User: An asparagine in a loop of a bacterial UPF0033 domain-containing protein sits between two heavy-chain loops of an antibody Fv.

The target is: MADKTLDVCGEVCPMPVLRTKRALEEMKAGKTLEVIVDYPPSKENVRRLALSEGNEVLEVKEEGNLIKILIRKR

The starting antibody is: VH: QVQLVQSGAEVKKPGASVKVSCKAFGYTLTGYFMHWVRQAPGQGLEWVGWILPLSGKTNYAQKFQGRVTMTRDTSISTAYMELSRLRSDDTAVYYCARRETVDTGLQIWGQGTMVTVSS VL: DIQMTQSPSSVSASVGDRVTIACRASESVGGYLNWYQQRPGKAPQLLIYAASNLASGVPSRFSGSGSGTDFTLTINSLQPEDFATYYCQQQFSSVFTFGGGTKLEIK

Backbone model:
Amino acid sequence: MADKTLDVCGEVCPMPVLRTKRALEEMKAGKTLEVIVDYPPSKENVRRLALSEGNEVLEVKEEGNLIKILIRKR
Amino acid sequence: QVQLVQSGAEVKKPGASVKVSCKAFGYTLTGYFMHWVRQAPGQGLEWVGWILPLSGKTNYAQKFQGRVTMTRDTSISTAYMELSRLRSDDTAVYYCARRETVDTGLQIWGQGTMVTVSS
Amino acid sequence: DIQMTQSPSSVSASVGDRVTIACRASESVGGYLNWYQQRPGKAPQLLIYAASNLASGVPSRFSGSGSGTDFTLTINSLQPEDFATYYCQQQFSSVFTFGGGTKLEIK
């Protein structure tokens, strides 16, 4: 179970990335954030943001039509 | 095998509402977005929106915001689309559809429900 | 919303011909473009997803190409069963949009 979950399904660029960035900025190091997106471009943008800011992407998985990205704040 | 079966044709007067059902077979409804697409006679396809049955979250095309309501009853594997304040230009076949995976586009379609709005 | 423009709106061709149908997006959709075939009185059927991948069961005479804003559906060696209307649709965002359609008539 992630420490925080962020559902950005239905949101248009750049909101998935911006909301992920804001959520990570508010978190303490070592905590986990699960970001839920509904389409592949959003997945890639969120993943790239997390990595570019020094965080760890622990898992990316598809469950049905949902894409779940598990990020550890560093 | 995955299948979507829709409710029967409807005839409505202007100003009324219609609620179309879409029953899912062969998969667990909850984790798959259900899309609704309509097609007026002789016209092209028009996306209405989606519902995620797991949470009830919806996303509607701007044209339909305020008139469409999408719901679901997961206990009977059924999604619904209700369109209110009907006008004659809402006359169309309404389809439910879903993606097989996040990448594949709308691969599974219901048979369509004709909604006729006339005075 | 991303607008999808198809051309031509209709085309007549003979069995055996090569037909191309164009789709232009109002802004880049990367490779997230699908094609559908719709025969009269039937629900649409997915032909191509992600610009160039054939959906299951689709004959190899169908192919898709393009990226960004400009996309093409090609039917090589047109068959009588290819009489239908073809739609493009972008999947670049959570809001889907369809092109206006191209009606293909067999001479």

How should I read the comparisons?

Reply: Structures and outcomes alike come from computed models of the interface, not from measurements. Numbering is sequential along each chain. Antibody residues are marked heavy or light; all others are the target's.

User: Heavy Tyr32 touches Gly64 and Asn65, heavy Val102 touches Glu62, Asn65 and Ile67, and light Ser93 grazes Tyr39. How would heavy Tyr32 to Thr, heavy Val102 to Leu and light Ser93 to Gln change engagement?

Reply: Predicted engagement weakens greatly. No reliable pose emerges, so contacts cannot say why.

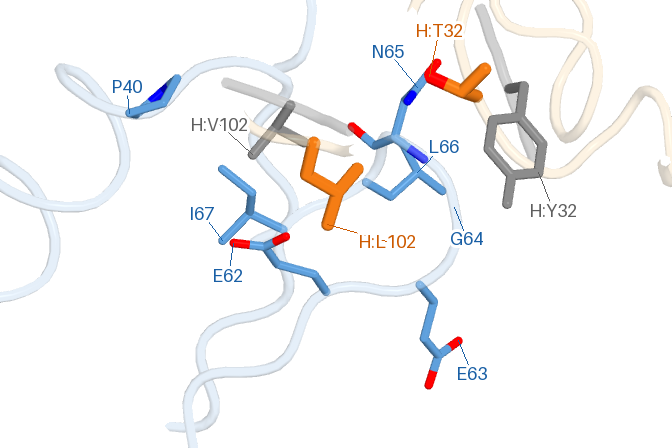
Heavy Val102 to Leu and Tyr32 to Thr are overlaid on the parent pose near Asn65, with old side chains gray, new ones orange and target residues blue. Each close-up shows one of several predicted models, with close polar atoms joined by dashes; the description keeps to bonds found in a majority of the models.

User: Heavy Gly31 hydrogen-bonds Asn65 backbone to backbone, heavy Thr101 grazes Asn65, and heavy Asp103 lies near Glu62. Does a design with heavy Gly31 to Asn, Thr101 to Ser and Asp103 to Tyr outperform the parent sequence?

Reply: Yes, it is predicted to, and it becomes the parent sequence. Heavy Tyr103 rests against Pro40 and Glu62 and hydrogen-bonds Lys43, while the other two positions change little. Trading charge repulsion for packing plausibly helps, though no mutation is isolated.

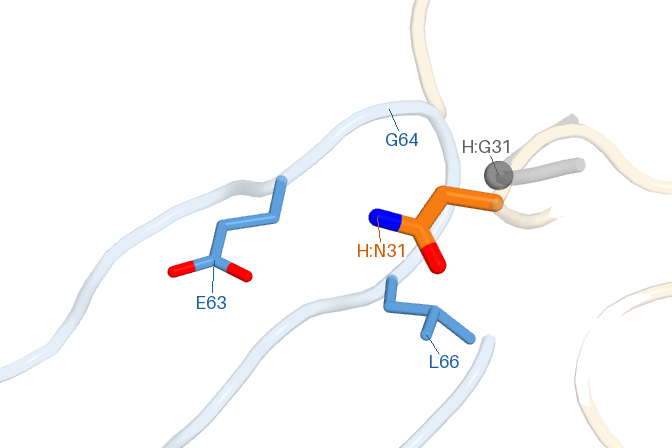
Heavy Gly31 to Asn appears beside Glu63, Gly64 and Leu66.

User: What happens to binding with heavy Val102 to Leu, heavy Tyr103 to Gly and light Ser93 to Trp? The valine meets Asn65 and Ile67, the tyrosine has those new contacts, and the serine grazes Tyr39.

Reply: It is expected to drop. Heavy Leu102 touches more residues and light Trp93 reaches Val12, but heavy Gly103 holds nothing steadily, and light-chain contacts with Asp38, Pro40 and Pro41 are lost. The losses may outweigh the gains.

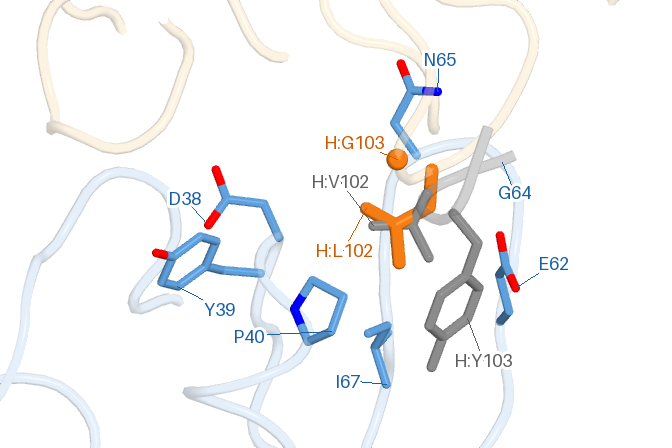
Heavy Val102 to Leu and Tyr103 to Gly appear with Pro40, Glu62 and Ile67.

User: Heavy Asn31 bonds to Asn65's backbone. With heavy Asn31 to Ser, does the antibody hold on differently?

Reply: Not really; predicted binding is about the same, and the parent sequence stays. The bond persists, presumably because it needs only backbone atoms.

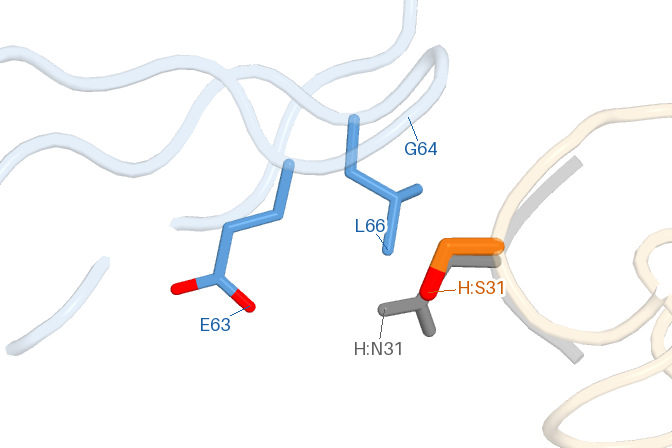
Heavy Asn31 to Ser is shown near Glu63, Gly64 and Leu66.

User: Heavy Lys57 salt-bridges Asp7 and bonds to the Asp7 and Cys9 backbones. Light Ser94 touches Gly10 and Tyr39 and hydrogen-bonds Asp38. Say what heavy Lys57 to Asn with light Ser94 to Gln does.

Reply: It loosens the modelled interaction. Heavy Asn57 only brushes Asp7, and light Gln94 keeps just Gly10. Losing bonds to both aspartates probably hurts.

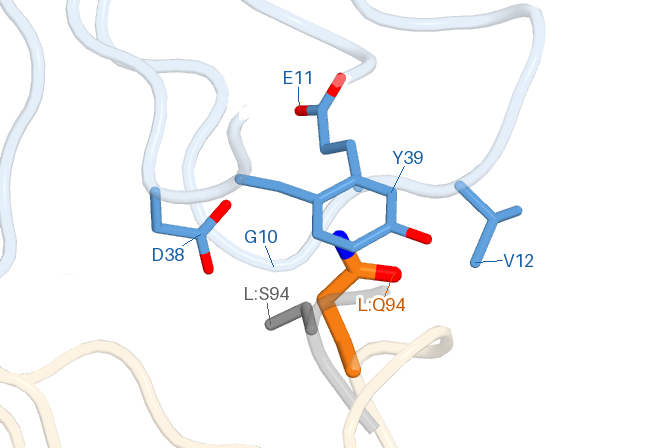
Light Ser94 to Gln appears with Gly10, Asp38 and Tyr39.

User: Heavy Phe33 nestles among Cys9, Asp38, Asn65 and Leu66. Is heavy Phe33 to Arg likely to reinforce the interaction?

Reply: No, it is predicted to undermine it severely, leaving no dependable pose. A long, charged side chain may fit poorly here, despite nearby Asp38.

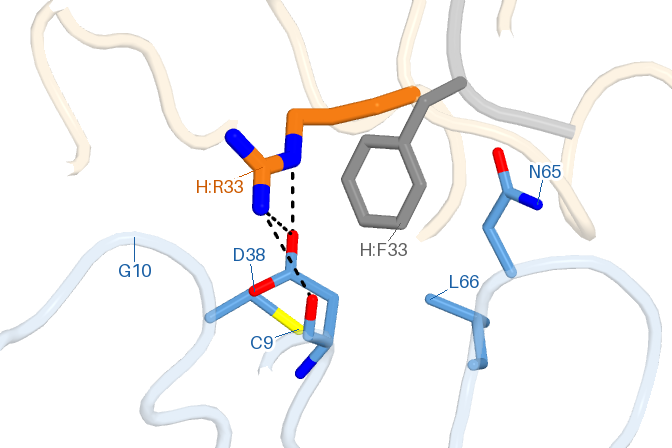
Heavy Phe33 to Arg is shown among Cys9, Asp38, Asn65 and Leu66.

User: How would heavy Tyr32 to Lys, heavy Val102 to Arg and light Ser94 to Tyr change engagement? The first two positions flank Asn65; the serine bonds to Asp38.

Reply: Computed engagement falls sharply. Without a trustworthy pose, the cause stays unclear.

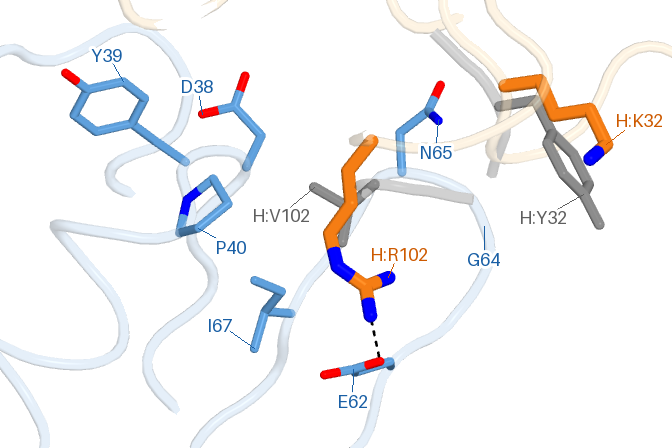
Heavy Val102 to Arg and Tyr32 to Lys appear near Gly64, Asn65 and Ile67.

User: Heavy Lys57 holds Asp7 and Cys9, and light Tyr32 lies against Pro40 and Pro41. Does heavy Lys57 to Val with light Tyr32 to Met beat the parent sequence?

Reply: No, its predicted binding is far poorer. Heavy Val57 only grazes Cys9, light Met32 meets Tyr39, and light Ser94 releases Asp38. The missing salt bridge and hydrogen bonds may contribute.

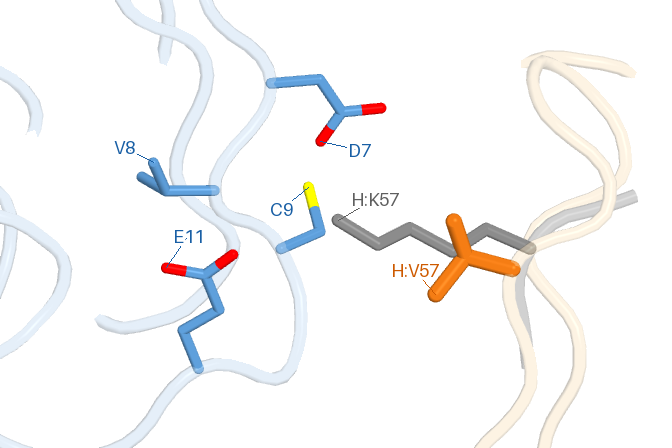
Heavy Lys57 to Val is shown beside Asp7 and Cys9.

User: Heavy Val102 touches Asn65 and Ile67; light Ser94 touches Gly10, Asp38 and Tyr39. What happens with heavy Val102 to Pro and light Ser94 to Tyr?

Reply: Predicted binding goes down. Heavy Pro102 adds Glu62, but light Tyr94 reaches only Val12. Losing the Asp38 bond is one possible cost.

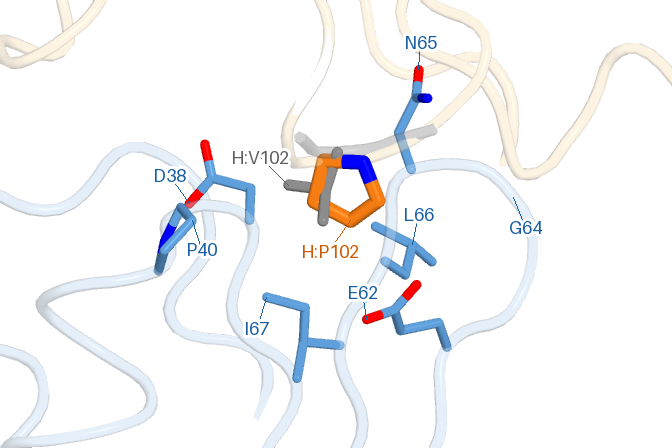
Heavy Val102 to Pro appears with Glu62, Asn65 and Ile67.

User: Heavy Phe33 and light Ser94 both contact Asp38. With heavy Phe33 to His and light Ser94 to Tyr, does the antibody hold on differently?

Reply: Yes, it is modelled to hold on better, and this becomes the parent sequence. Heavy His33 hydrogen-bonds Asp38 and Asn65. Light Tyr94 lies along Gly10, Glu11, Val12 and Tyr39, bonding to Asp38 and Gly10's backbone. Rings that both pack and hydrogen-bond seem to suit this polar patch, together outweighing the loss of heavy Lys57's salt bridge.

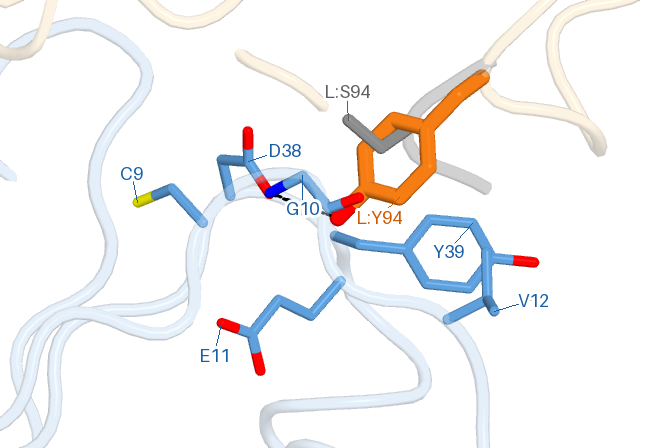
Light Ser94 to Tyr is shown with Gly10, Glu11, Val12, Asp38 and Tyr39.

User: Heavy Val102 now touches Pro40, Asn65 and Ile67. Say what heavy Val102 to Pro does alone.

Reply: It loosens the predicted interaction. The proline trades Pro40 for Glu62, and heavy His33 loses its side-chain bond to Asn65. Proline's rigid backbone may shift the fit in this setting.

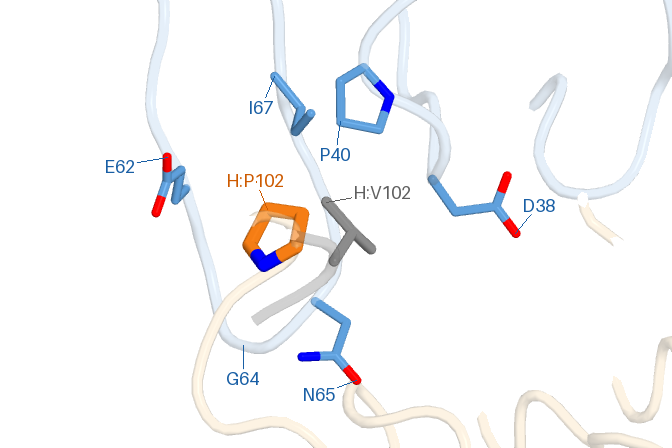
Heavy Val102 to Pro appears near Pro40, Glu62 and Asn65.

User: Heavy Tyr32 covers Gly64 and Asn65, which heavy Glu100 merely brushes. Are heavy Tyr32 to Ser and Glu100 to Ser likely to reinforce the interaction?

Reply: No, they are expected to undermine it. Heavy Ser32 bonds to Asn65's backbone, but the ring's packing disappears, as does heavy Arg99's backbone bond to Asn65. A small side chain probably covers this loop less well.

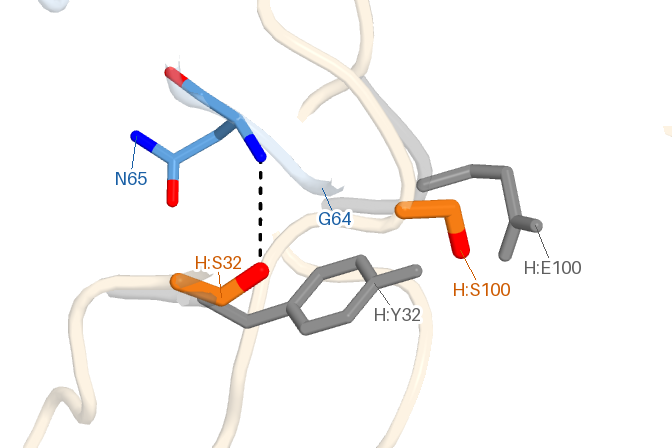
Heavy Tyr32 to Ser and Glu100 to Ser appear beside Gly64 and Asn65.

User: Light Tyr32 now rests only on Pro41. How would light Tyr32 to Met alone change engagement?

Reply: It strengthens predicted engagement and joins the parent sequence. The methionine settles against Tyr39 and Pro40, where a flexible, nonpolar chain may fit better. Its earlier poor showing may reflect the accompanying heavy Val57 or the different parent sequence.

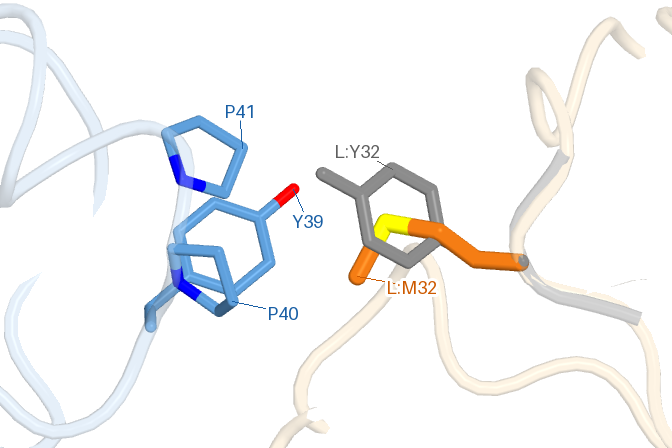
Light Tyr32 to Met is shown with Tyr39, Pro40 and Pro41.

User: Heavy Glu100 brushes Gly64 and Asn65; heavy Val102 now meets Asp38, Pro40, Asn65 and Ile67. Do heavy Glu100 to Asn and Val102 to Pro outperform the parent sequence?

Reply: No, the designs are predicted to perform alike, so neither mutation is kept. Heavy Asn100 stays peripheral, and heavy Pro102 retains Pro40 this time, which may explain why it is tolerated.

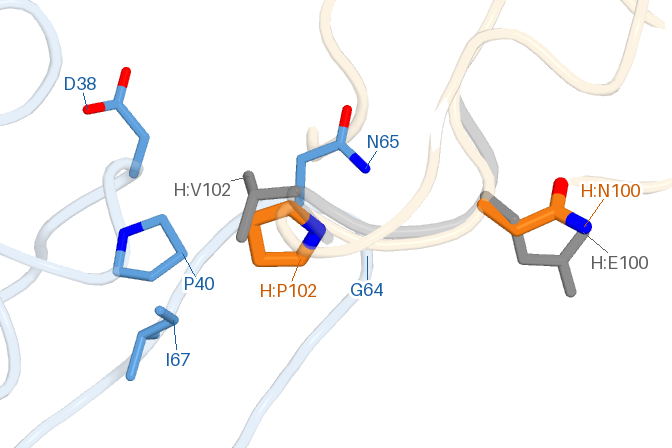
Heavy Val102 to Pro and Glu100 to Asn appear near Pro40, Gly64 and Asn65.

User: What happens with heavy Tyr32 to Thr, His33 to Arg and Glu100 to His? All three old residues border Asn65, and the histidine also bonds to Asp38.

Reply: Predicted binding drops steeply, with no credible pose. That fits arginine's earlier result at heavy position 33, though the other mutations may contribute.

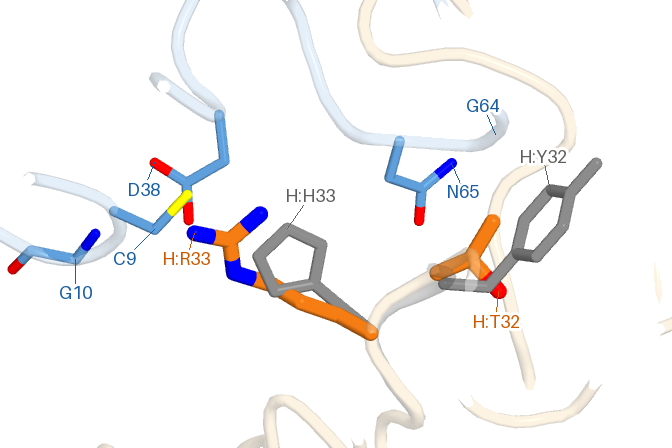
Heavy His33 to Arg and Tyr32 to Thr are overlaid on the parent pose near Asp38 and Asn65.

User: Heavy Lys57 now only grazes Cys9 and Glu11, light Phe92's backbone bonds to Tyr39, and light Tyr94 spans the Gly10 and Asp38 loops. With heavy Lys57 to Arg, light Phe92 to Tyr and light Tyr94 to Thr, does the hold change?

Reply: Yes, the modelled hold weakens. Heavy Arg57 bonds to the Asp7 and Cys9 backbones but approaches Arg19, light Tyr92 keeps the backbone bond, and light Thr94 touches only Val12. Lost ring contacts and charge repulsion could both matter.

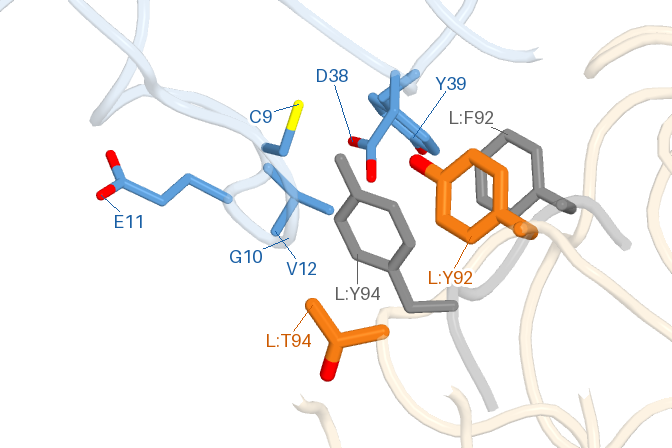
Light Tyr94 to Thr and Phe92 to Tyr appear with Val12, Asp38 and Tyr39.

User: Which design comes out best?

Reply: The one carrying heavy Asn31, His33, Ser101 and Tyr103 with light Met32 and Tyr94. It is predicted to bind far better than the start, with a confidently modelled interface.

Its sequence is: VH: QVQLVQSGAEVKKPGASVKVSCKAFGYTLTNYHMHWVRQAPGQGLEWVGWILPLSGKTNYAQKFQGRVTMTRDTSISTAYMELSRLRSDDTAVYYCARRESVYTGLQIWGQGTMVTVSS VL: DIQMTQSPSSVSASVGDRVTIACRASESVGGMLNWYQQRPGKAPQLLIYAASNLASGVPSRFSGSGSGTDFTLTINSLQPEDFATYYCQQQFSYVFTFGGGTKLEIK

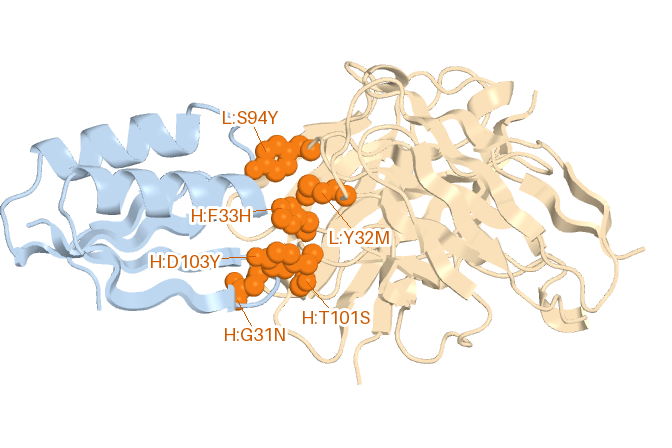
The whole complex shows the target in pale blue, the antibody in pale orange and side chains changed from the start as orange spheres.

User: What does this target want from a binder?

Reply: The predictions favor surrounding Asn65 and Asp38 with side chains that pack and hydrogen-bond. Heavy Tyr32 covers Gly64 and Asn65, heavy His33 links Asn65 to Asp38, and light Tyr94 links Asp38 to the Gly10 loop; the gain from those last two appears only as a pair. Around Pro40, they favor nonpolar heavy Val102 and light Met32, plus heavy Tyr103 reaching Lys43. Heavy position 31 bonds through its backbone and accepts asparagine or serine.

They disfavor arginine at heavy 33, and proline at heavy 102 is neutral at best. Less certainly, since these mutations come in combinations, they argue against replacing heavy Tyr32 or Lys57, shrinking heavy Tyr103 or light Tyr94, and placing like charges beside Glu62 or Arg19.